# Shaping a nanobody against a glutamyl-tRNA reductase dimerisation domain protein

The target is the tetrapyrrole biosynthesis glutamyl-tRNA reductase dimerisation domain-containing protein from the TACK group.

Target sequence: MLIIQCISVQQTLLKEIEESRTWIDREKEETTYKRDLQKRIELINWVLENMKNPDIQPCPLIESKMNEIIDKINQTDSILKADKLHSELRILDWILYQVCINEK

Starting nanobody, numbered sequentially along its chain: QVQLQESGGGLVQAGGSLRLSCAASGSTSSIHYAGWYRQAPGKEREFVAAIYINGLTVYADSVKGRFTISRDNAKNTVYLQMNSLKPEDTAVYYCAVQHALNRFYEYWGQGTQVTVSS

Predicted complex (target, then binder):
Amino acid sequence: MLIIQCISVQQTLLKEIEESRTWIDREKEETTYKRDLQKRIELINWVLENMKNPDIQPCPLIESKMNEIIDKINQTDSILKADKLHSELRILDWILYQVCINEK
Amino acid sequence: QVQLQESGGGLVQAGGSLRLSCAASGSTSSIHYAGWYRQAPGKEREFVAAIYINGLTVYADSVKGRFTISRDNAKNTVYLQMNSLKPEDTAVYYCAVQHALNRFYEYWGQGTQVTVSS
Repeated sequence: MLIIQCISVQQTLLKEIEESRTWIDREKEETTYKRDLQKRIELINWVLENMKNPDIQPCPLIESKMNEIIDKINQTDSILKADKLHSELRILDWILYQVCINEK
Repeated sequence: QVQLQESGGGLVQAGGSLRLSCAASGSTSSIHYAGWYRQAPGKEREFVAAIYINGLTVYADSVKGRFTISRDNAKNTVYLQMNSLKPEDTAVYYCAVQHALNRFYEYWGQGTQVTVSS
């Protein structure tokens, strides 16, 4: 992995974490919006931690996580649980784009 | 700004087929996430199908095997092929897309009516 390309992606991901933290700090109640922002931070941090390991290929990792979530959606009857899982997929889809598709 | 134009709705007899289209304009970037939702009178909007940037698809249990979501990135258009239609599929269908440059924001179409008669 080229260090210059990694730095650009890392900066984009870190910027999204910082902005999500700012919005979380403004949200005084435990809302669905606040929980979505917390999940964004959680998933982005998960990807950043795995990218520190040179033996891990981040694109297959992210895609595998998306497949796990799709399986969970297919197994649940709960509308509320399914909505949360769909939100996680949209977050991972954005991360997959940043890490694996968006080339400078 | 992304603008969505939905088409393909209408009246069809049970057992019939329709193909919905959702064309995106006003942006040169590829559609990231695309989804179809529907809302019947007196009911909450419900998920129908989604397609992600890597081609993965997800379907509601009520439409699996009957509906197929697809995408033509060259045309910035998302399709929903609806086969074996039932009166229970009667609803306003909305497409929603997430543009790659937007921070998880979704854009929604105005909706297209699908009516399935007995």

All structures and effects described here come from computation, not from experiment.

## CDR1 and CDR2 around target D93

What happens to binding when the starting nanobody, our first template, receives the replacement H32I?

Prediction: It likely goes up. In CDR1, H32 hydrogen-bonds to target D93 and rests against target W94 and Y97. Isoleucine gives up the bond but keeps both aromatic neighbours, which may suit a nonpolar partner better. Binder S30 also gains contact with target Y97, binder I53 reaches target L96, and binder N54 bonds to target E63. This variant becomes the template.

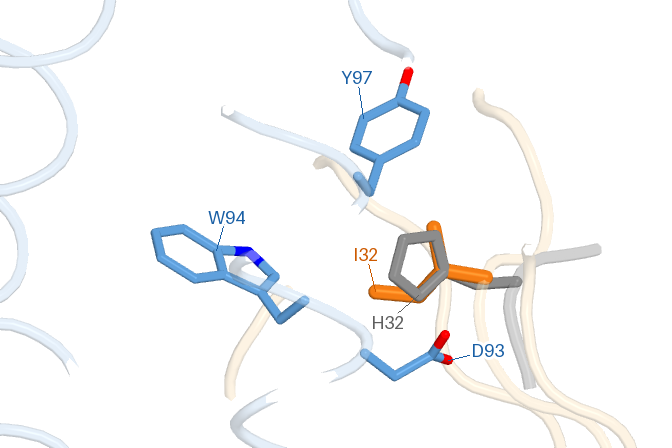
H32I beside target D93, W94 and Y97, with the old side chain gray, the new one orange and target residues blue. Only one of the repeated predictions is pictured each time, with dashes for its possible hydrogen bonds; some don't hold up in repeat predictions, and the text doesn't count them.

Is binding tighter or looser after I53V?

Prediction: Neither, really. This CDR2 residue holds target D93 through a backbone hydrogen bond and lies against target L96 and I101. Valine, also branched and nonpolar, preserves all of this and adds target Y97. It seems an even trade, and the template keeps I53.

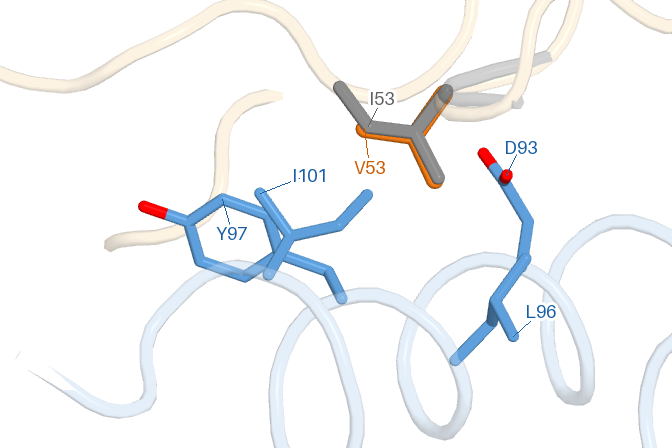
I53V with target D93, L96, Y97 and I101.

Is Y33N+N54V harmful or helpful to the complex?

Prediction: Very harmful. Binder N33 still touches target R90, as the tyrosine does. Binder V54 loses the bond to target E63, while gaining target I101 and a backbone bond to target D93. Nearby, binder S30 and I32 lose their contacts with the target's aromatic rings. A disturbed CDR1 may explain the drop, but neither replacement can be blamed alone. The template stands.

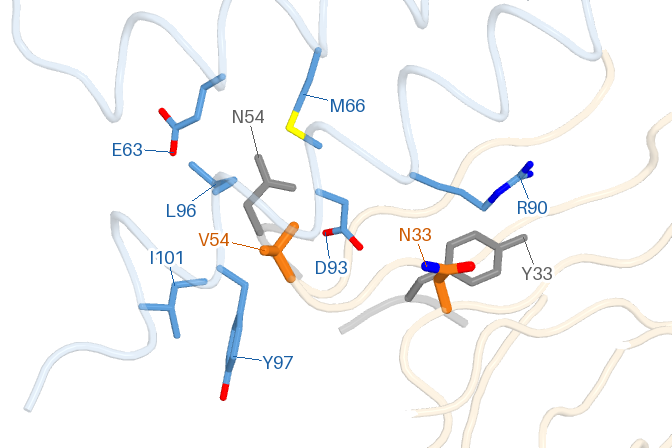
Y33N+N54V among target residues including E63, R90, D93 and L96.

What's the likely effect of I53F?

Prediction: A loss in binding. Phenylalanine keeps the backbone bond to target D93 but no longer packs against that residue. It meets target Y97, while binder S30 loses its own contact there. The ring is perhaps too bulky for a site that accepts isoleucine and valine, and it is not carried forward.

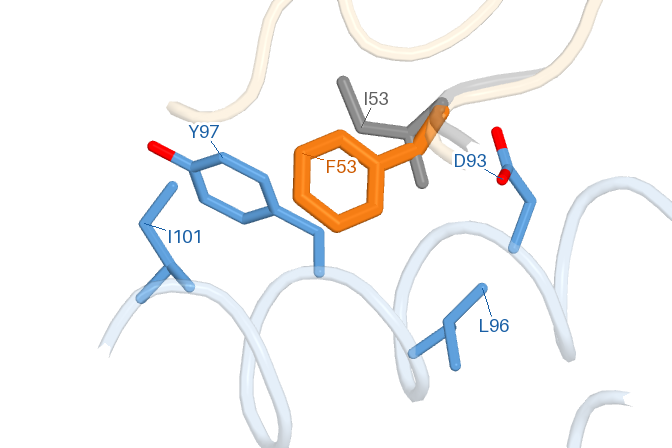
I53F with target D93, L96, Y97 and I101.

## Target H86, its surroundings and the CDR3 loop

What happens to binding in the Y52F+V58L variant?

Prediction: It likely goes up. In CDR2, F52 lets go of target R90 but stays against target M66, L89 and D93, a partly greasy patch that may have little use for a hydroxyl. The longer L58 trades target I70 for I73 and H86. New hydrogen bonds link binder Y33 to target H86 and binder Q98 to target R90. The two replacements cannot be judged separately, and both enter the template.

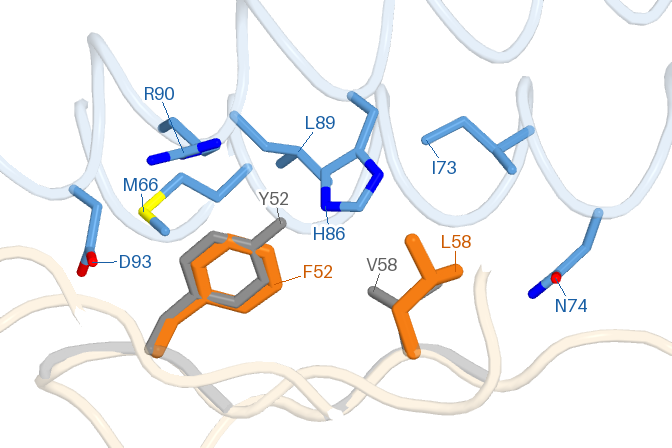
Y52F+V58L among target residues including M66, I73, H86, L89 and R90.

Is binding tighter or looser after L101R?

Prediction: Neither, really. At this CDR3 position, neither leucine nor arginine makes lasting contact with the target, which probably explains why the added charge matters so little. The template keeps L101.

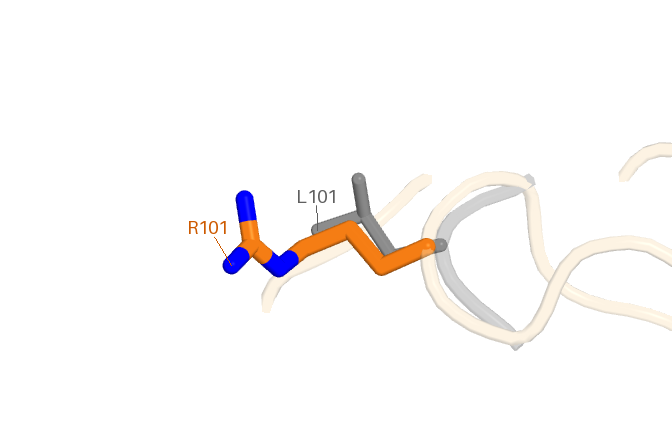
L101R, with no target residue near enough to draw.

Is Y33L+N54S harmful or helpful to the complex?

Prediction: Very harmful. Binder Y33 bonds to target H86 and leans on target H86 and R90, whereas leucine, lacking both ring and hydroxyl, finds no steady partner. Binder S54 bonds to target D93 in place of E63. The whole nanobody shifts, and despite some new contacts, binder I32, F47 and F52 part from target Y97, H86 and M66, respectively. Losing the tyrosine is a plausible cause, though this step does not isolate it. The template is unchanged.

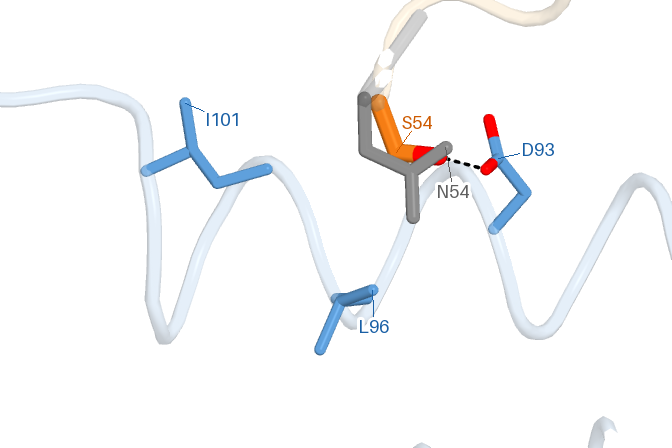
N54S near target D93, L96 and I101, with the old binder laid onto the new pose.

## The target helix from E63 to N74

What's the likely effect of I32T+F52L+L56G+R103K?

Prediction: A loss in binding. In CDR2, L56 covers target M66, N67 and I70, and glycine has no side chain to do so. Binder T32 loses target W94, while binder K103 keeps the salt bridge to target E19 but loses target E16 and W94. Binder L52 retains the phenylalanine's partners. Reduced nonpolar packing probably contributes, and none of these replacements is kept.

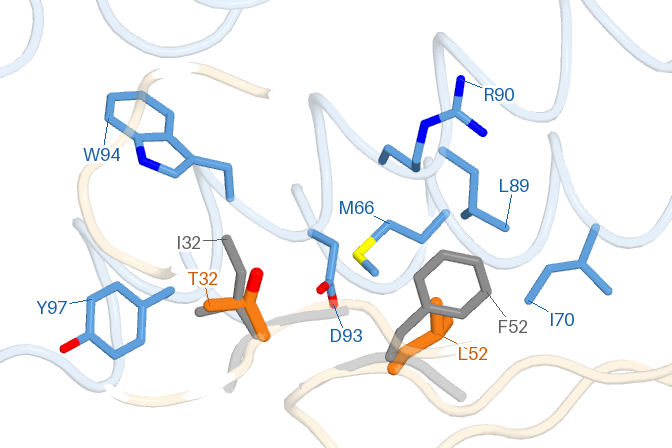
I32T+F52L among target residues including M66, L89, D93, W94 and Y97.

What happens to binding in the L56I variant?

Prediction: It likely goes down. Isoleucine is leucine's size but branches nearer the backbone. It loses target M66 and only grazes target N67 and I70. The bonds from binder Y33 to target H86 and binder Q98 to target R90 also vanish. Shape appears to matter here as well as greasiness, and the template keeps L56.

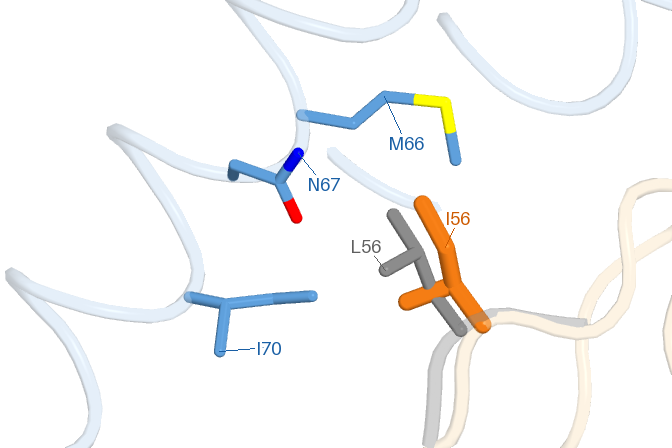
L56I with target M66, N67 and I70.

Is binding tighter or looser after L56Y+A100G?

Prediction: Looser. Binder Y56 keeps the leucine's partners and adds target E63. In CDR3, G100 loses the alanine's contact with target Y97 and merely brushes target W94. Binder Y33 also stops packing against target H86. The cost could lie in the bulkier ring, the missing methyl group or a more flexible loop. The template stands.

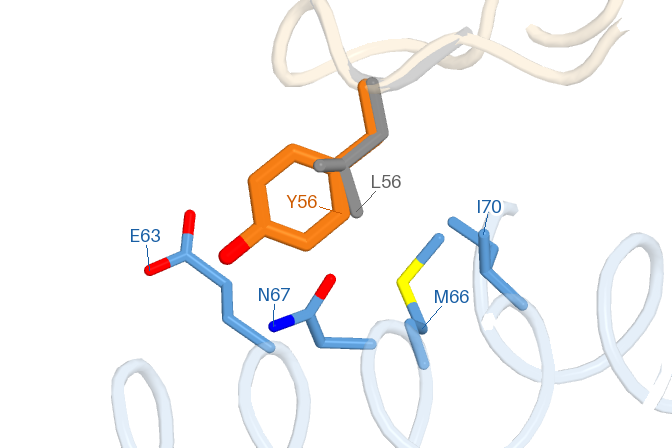
L56Y with target E63, M66, N67 and I70.

## Across the target's L89 to I101 face

Is S30F+F52N+Q98V+A100M harmful or helpful to the complex?

Prediction: Very harmful. The variant cannot be placed reliably on the target, so its contacts offer no explanation. In the template, the small S30 and A100 both touch target Y97, where larger residues might crowd. Binder N52 would put a polar group beside target M66 and L89, and binder V98 could not reproduce the side-chain bond to target R90. These remain guesses, and nothing is carried forward.

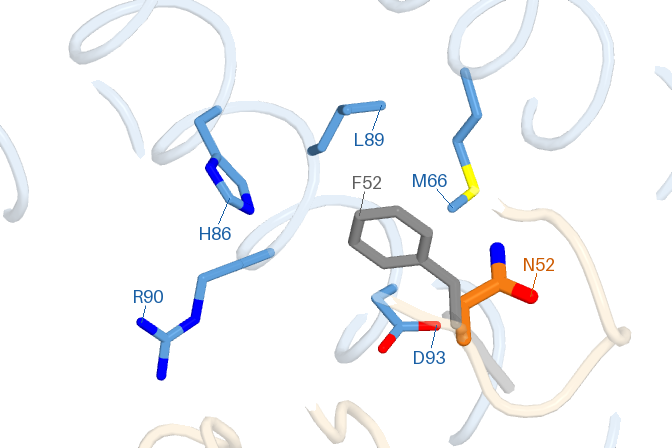
F52N laid onto the earlier design's pose, near target M66, H86, L89, R90 and D93.

What's the likely effect of F52V+R103F?

Prediction: A loss in binding. Binder V52 still reaches target M66, L89 and D93 with a smaller side chain. Binder F103 touches target E16 but cannot form the arginine's salt bridges to target E16 and E19. Elsewhere, binder Y33 loses target H86 and binder L56 loses target M66, so the cost may be partly indirect. The template is unchanged.

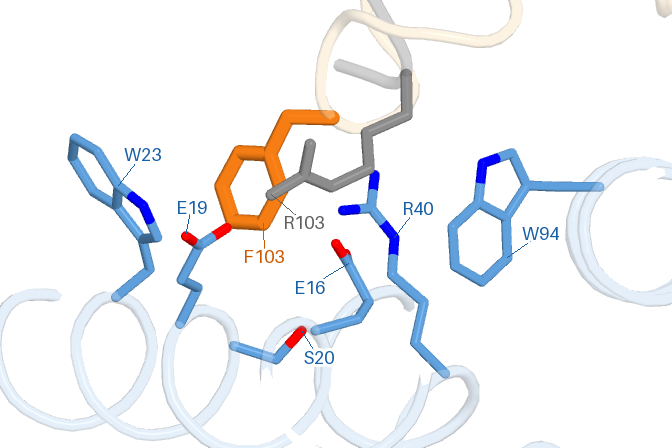
R103F among target residues including E16, E19, R40 and W94.

What happens to binding in the I32Y+I53H variant?

Prediction: It likely goes down sharply. Binder Y32 stays on target W94 and Y97. Binder H53 keeps its backbone bond and meets target Y97, but stops packing against target D93 and I101. Binder Y33 loses target H86, and binder N54 its bond to target E63. Rings at 32 and 53 may fit less well than branched aliphatic side chains, in line with the earlier H32 and F53. Neither replacement is kept.

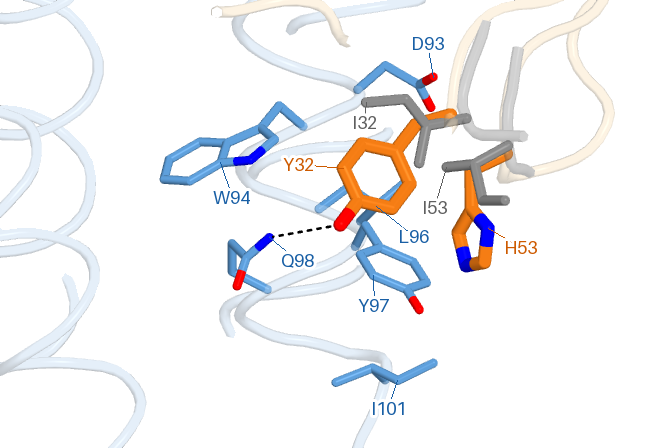
I32Y+I53H among target residues including D93, W94, L96, Y97 and I101.

## Target R90 and the flanking patches

Is binding tighter or looser after L56R+L58I+A100M+E106L?

Prediction: Looser. Binder R56 exchanges the leucine's packing for a hydrogen bond to target N67, and binder I58 touches target I70 instead of I73 and H86. Binder M100 stays on target Y97, while binder L106 touches target R90 without a salt bridge. Binder I32 also loses target W94 and Y97. No single cause can be picked out, and the template stands.

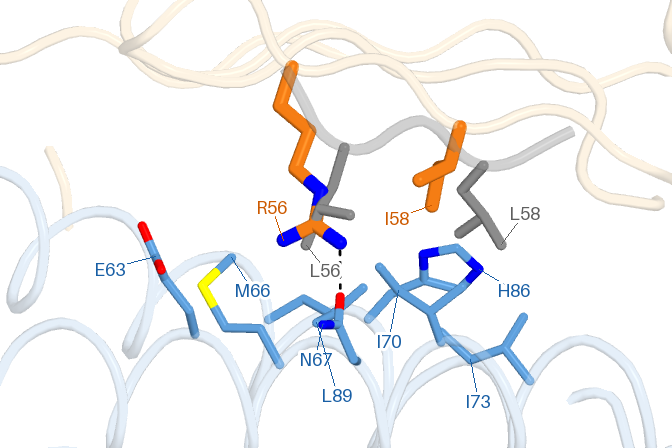
L56R+L58I among target residues including M66, N67, I70, I73 and H86.

Is E106S harmful or helpful to the complex?

Prediction: Neither; roughly neutral. Serine gives up this CDR3 position's salt bridge to target R90, and binder Q98 loses its bond to the same arginine. The contacts do not explain why this costs so little, although a salt bridge often barely repays the cost of pulling its charges out of water. The template keeps E106.

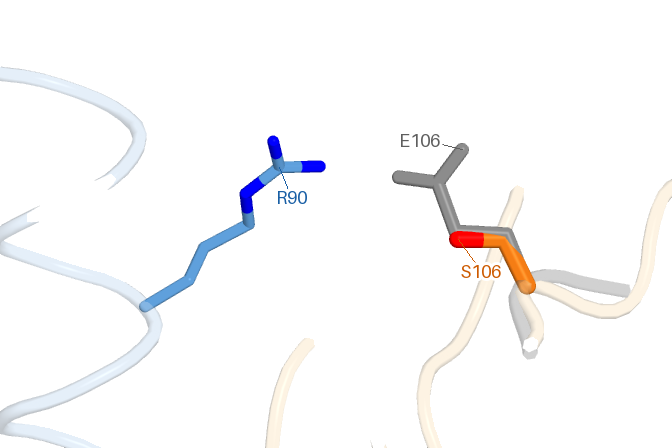
E106S with target R90.

What's the likely effect of I53V+Q98E+R103P+E106D?

Prediction: A gain in binding. Binder E98 turns a hydrogen bond with target R90 into a salt bridge, and binder D106 maintains the glutamate's bridge there. Binder P103 gives up target E16 and E19 but stays on target W94. Binder V53 adds target Y97, as in the earlier step where it is neutral alone. New hydrogen bonds join binder S30 to target Y97 and the backbone of binder Y33 to target D93. Extra negative charge near target R90 may help, but no variant isolates it. All four replacements enter the template.

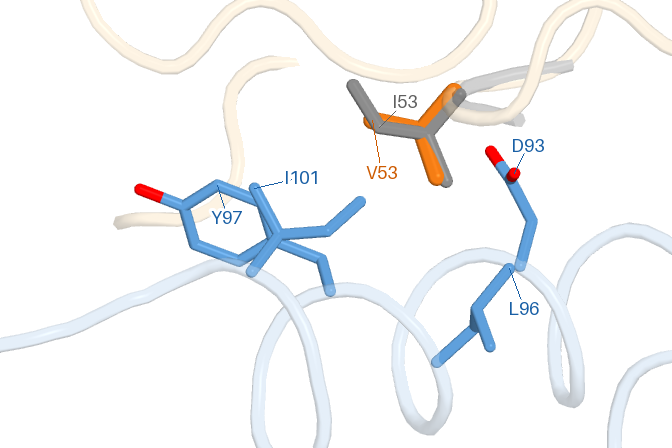
I53V with target D93, L96, Y97 and I101.

## The interface as a whole

The best design carries H32I+Y52F+I53V+V58L+Q98E+R103P+E106D. It is predicted to bind far better than the starting nanobody, with a confidently modelled interface.

Final sequence: QVQLQESGGGLVQAGGSLRLSCAASGSTSSIIYAGWYRQAPGKEREFVAAIFVNGLTLYADSVKGRFTISRDNAKNTVYLQMNSLKPEDTAVYYCAVEHALNPFYDYWGQGTQVTVSS

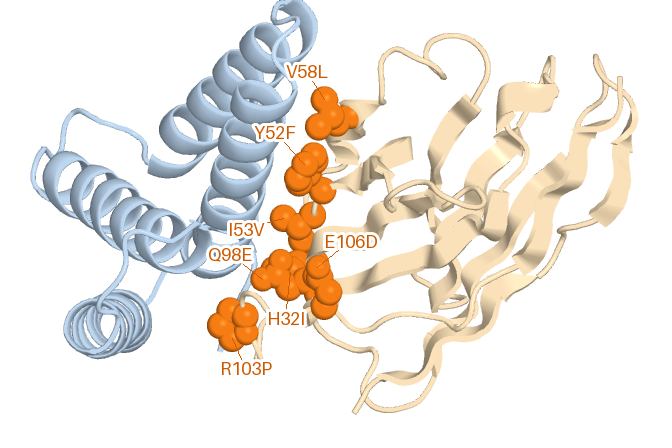
The whole final complex, with the target pale blue, the binder pale orange and side chains that differ from the start as orange spheres.

The predictions favor well-fitted nonpolar side chains against this target's helices. On the binder, that means isoleucine at 32 against target W94 and Y97, and valine or isoleucine at 53 against target L96 and I101, with its backbone bonded to target D93. Leucine at 56 covers target M66, N67 and I70. Phenylalanine at 52 and leucine at 58, favored as a pair, meet target M66 and L89, and target I73 and H86, respectively.

Among polar contacts, the predictions favor retaining binder Y33, which touches target H86, R90 and D93, together with binder N54. These two are only ever replaced jointly, each time at a large predicted cost. The best design also places acidic residues at binder 98 and 106 beside target R90, although the bridge from 106 appears dispensable when tested alone. It does without the salt bridges from binder 103, and binder 101 tolerates arginine.

The predictions argue against rings at binder 53 and against even a close substitute for binder L56. With less certainty, because the evidence comes from combined replacements, they also disfavor shrinking binder F52, placing tyrosine or threonine at binder 32, and exchanging binder A100 for glycine or methionine.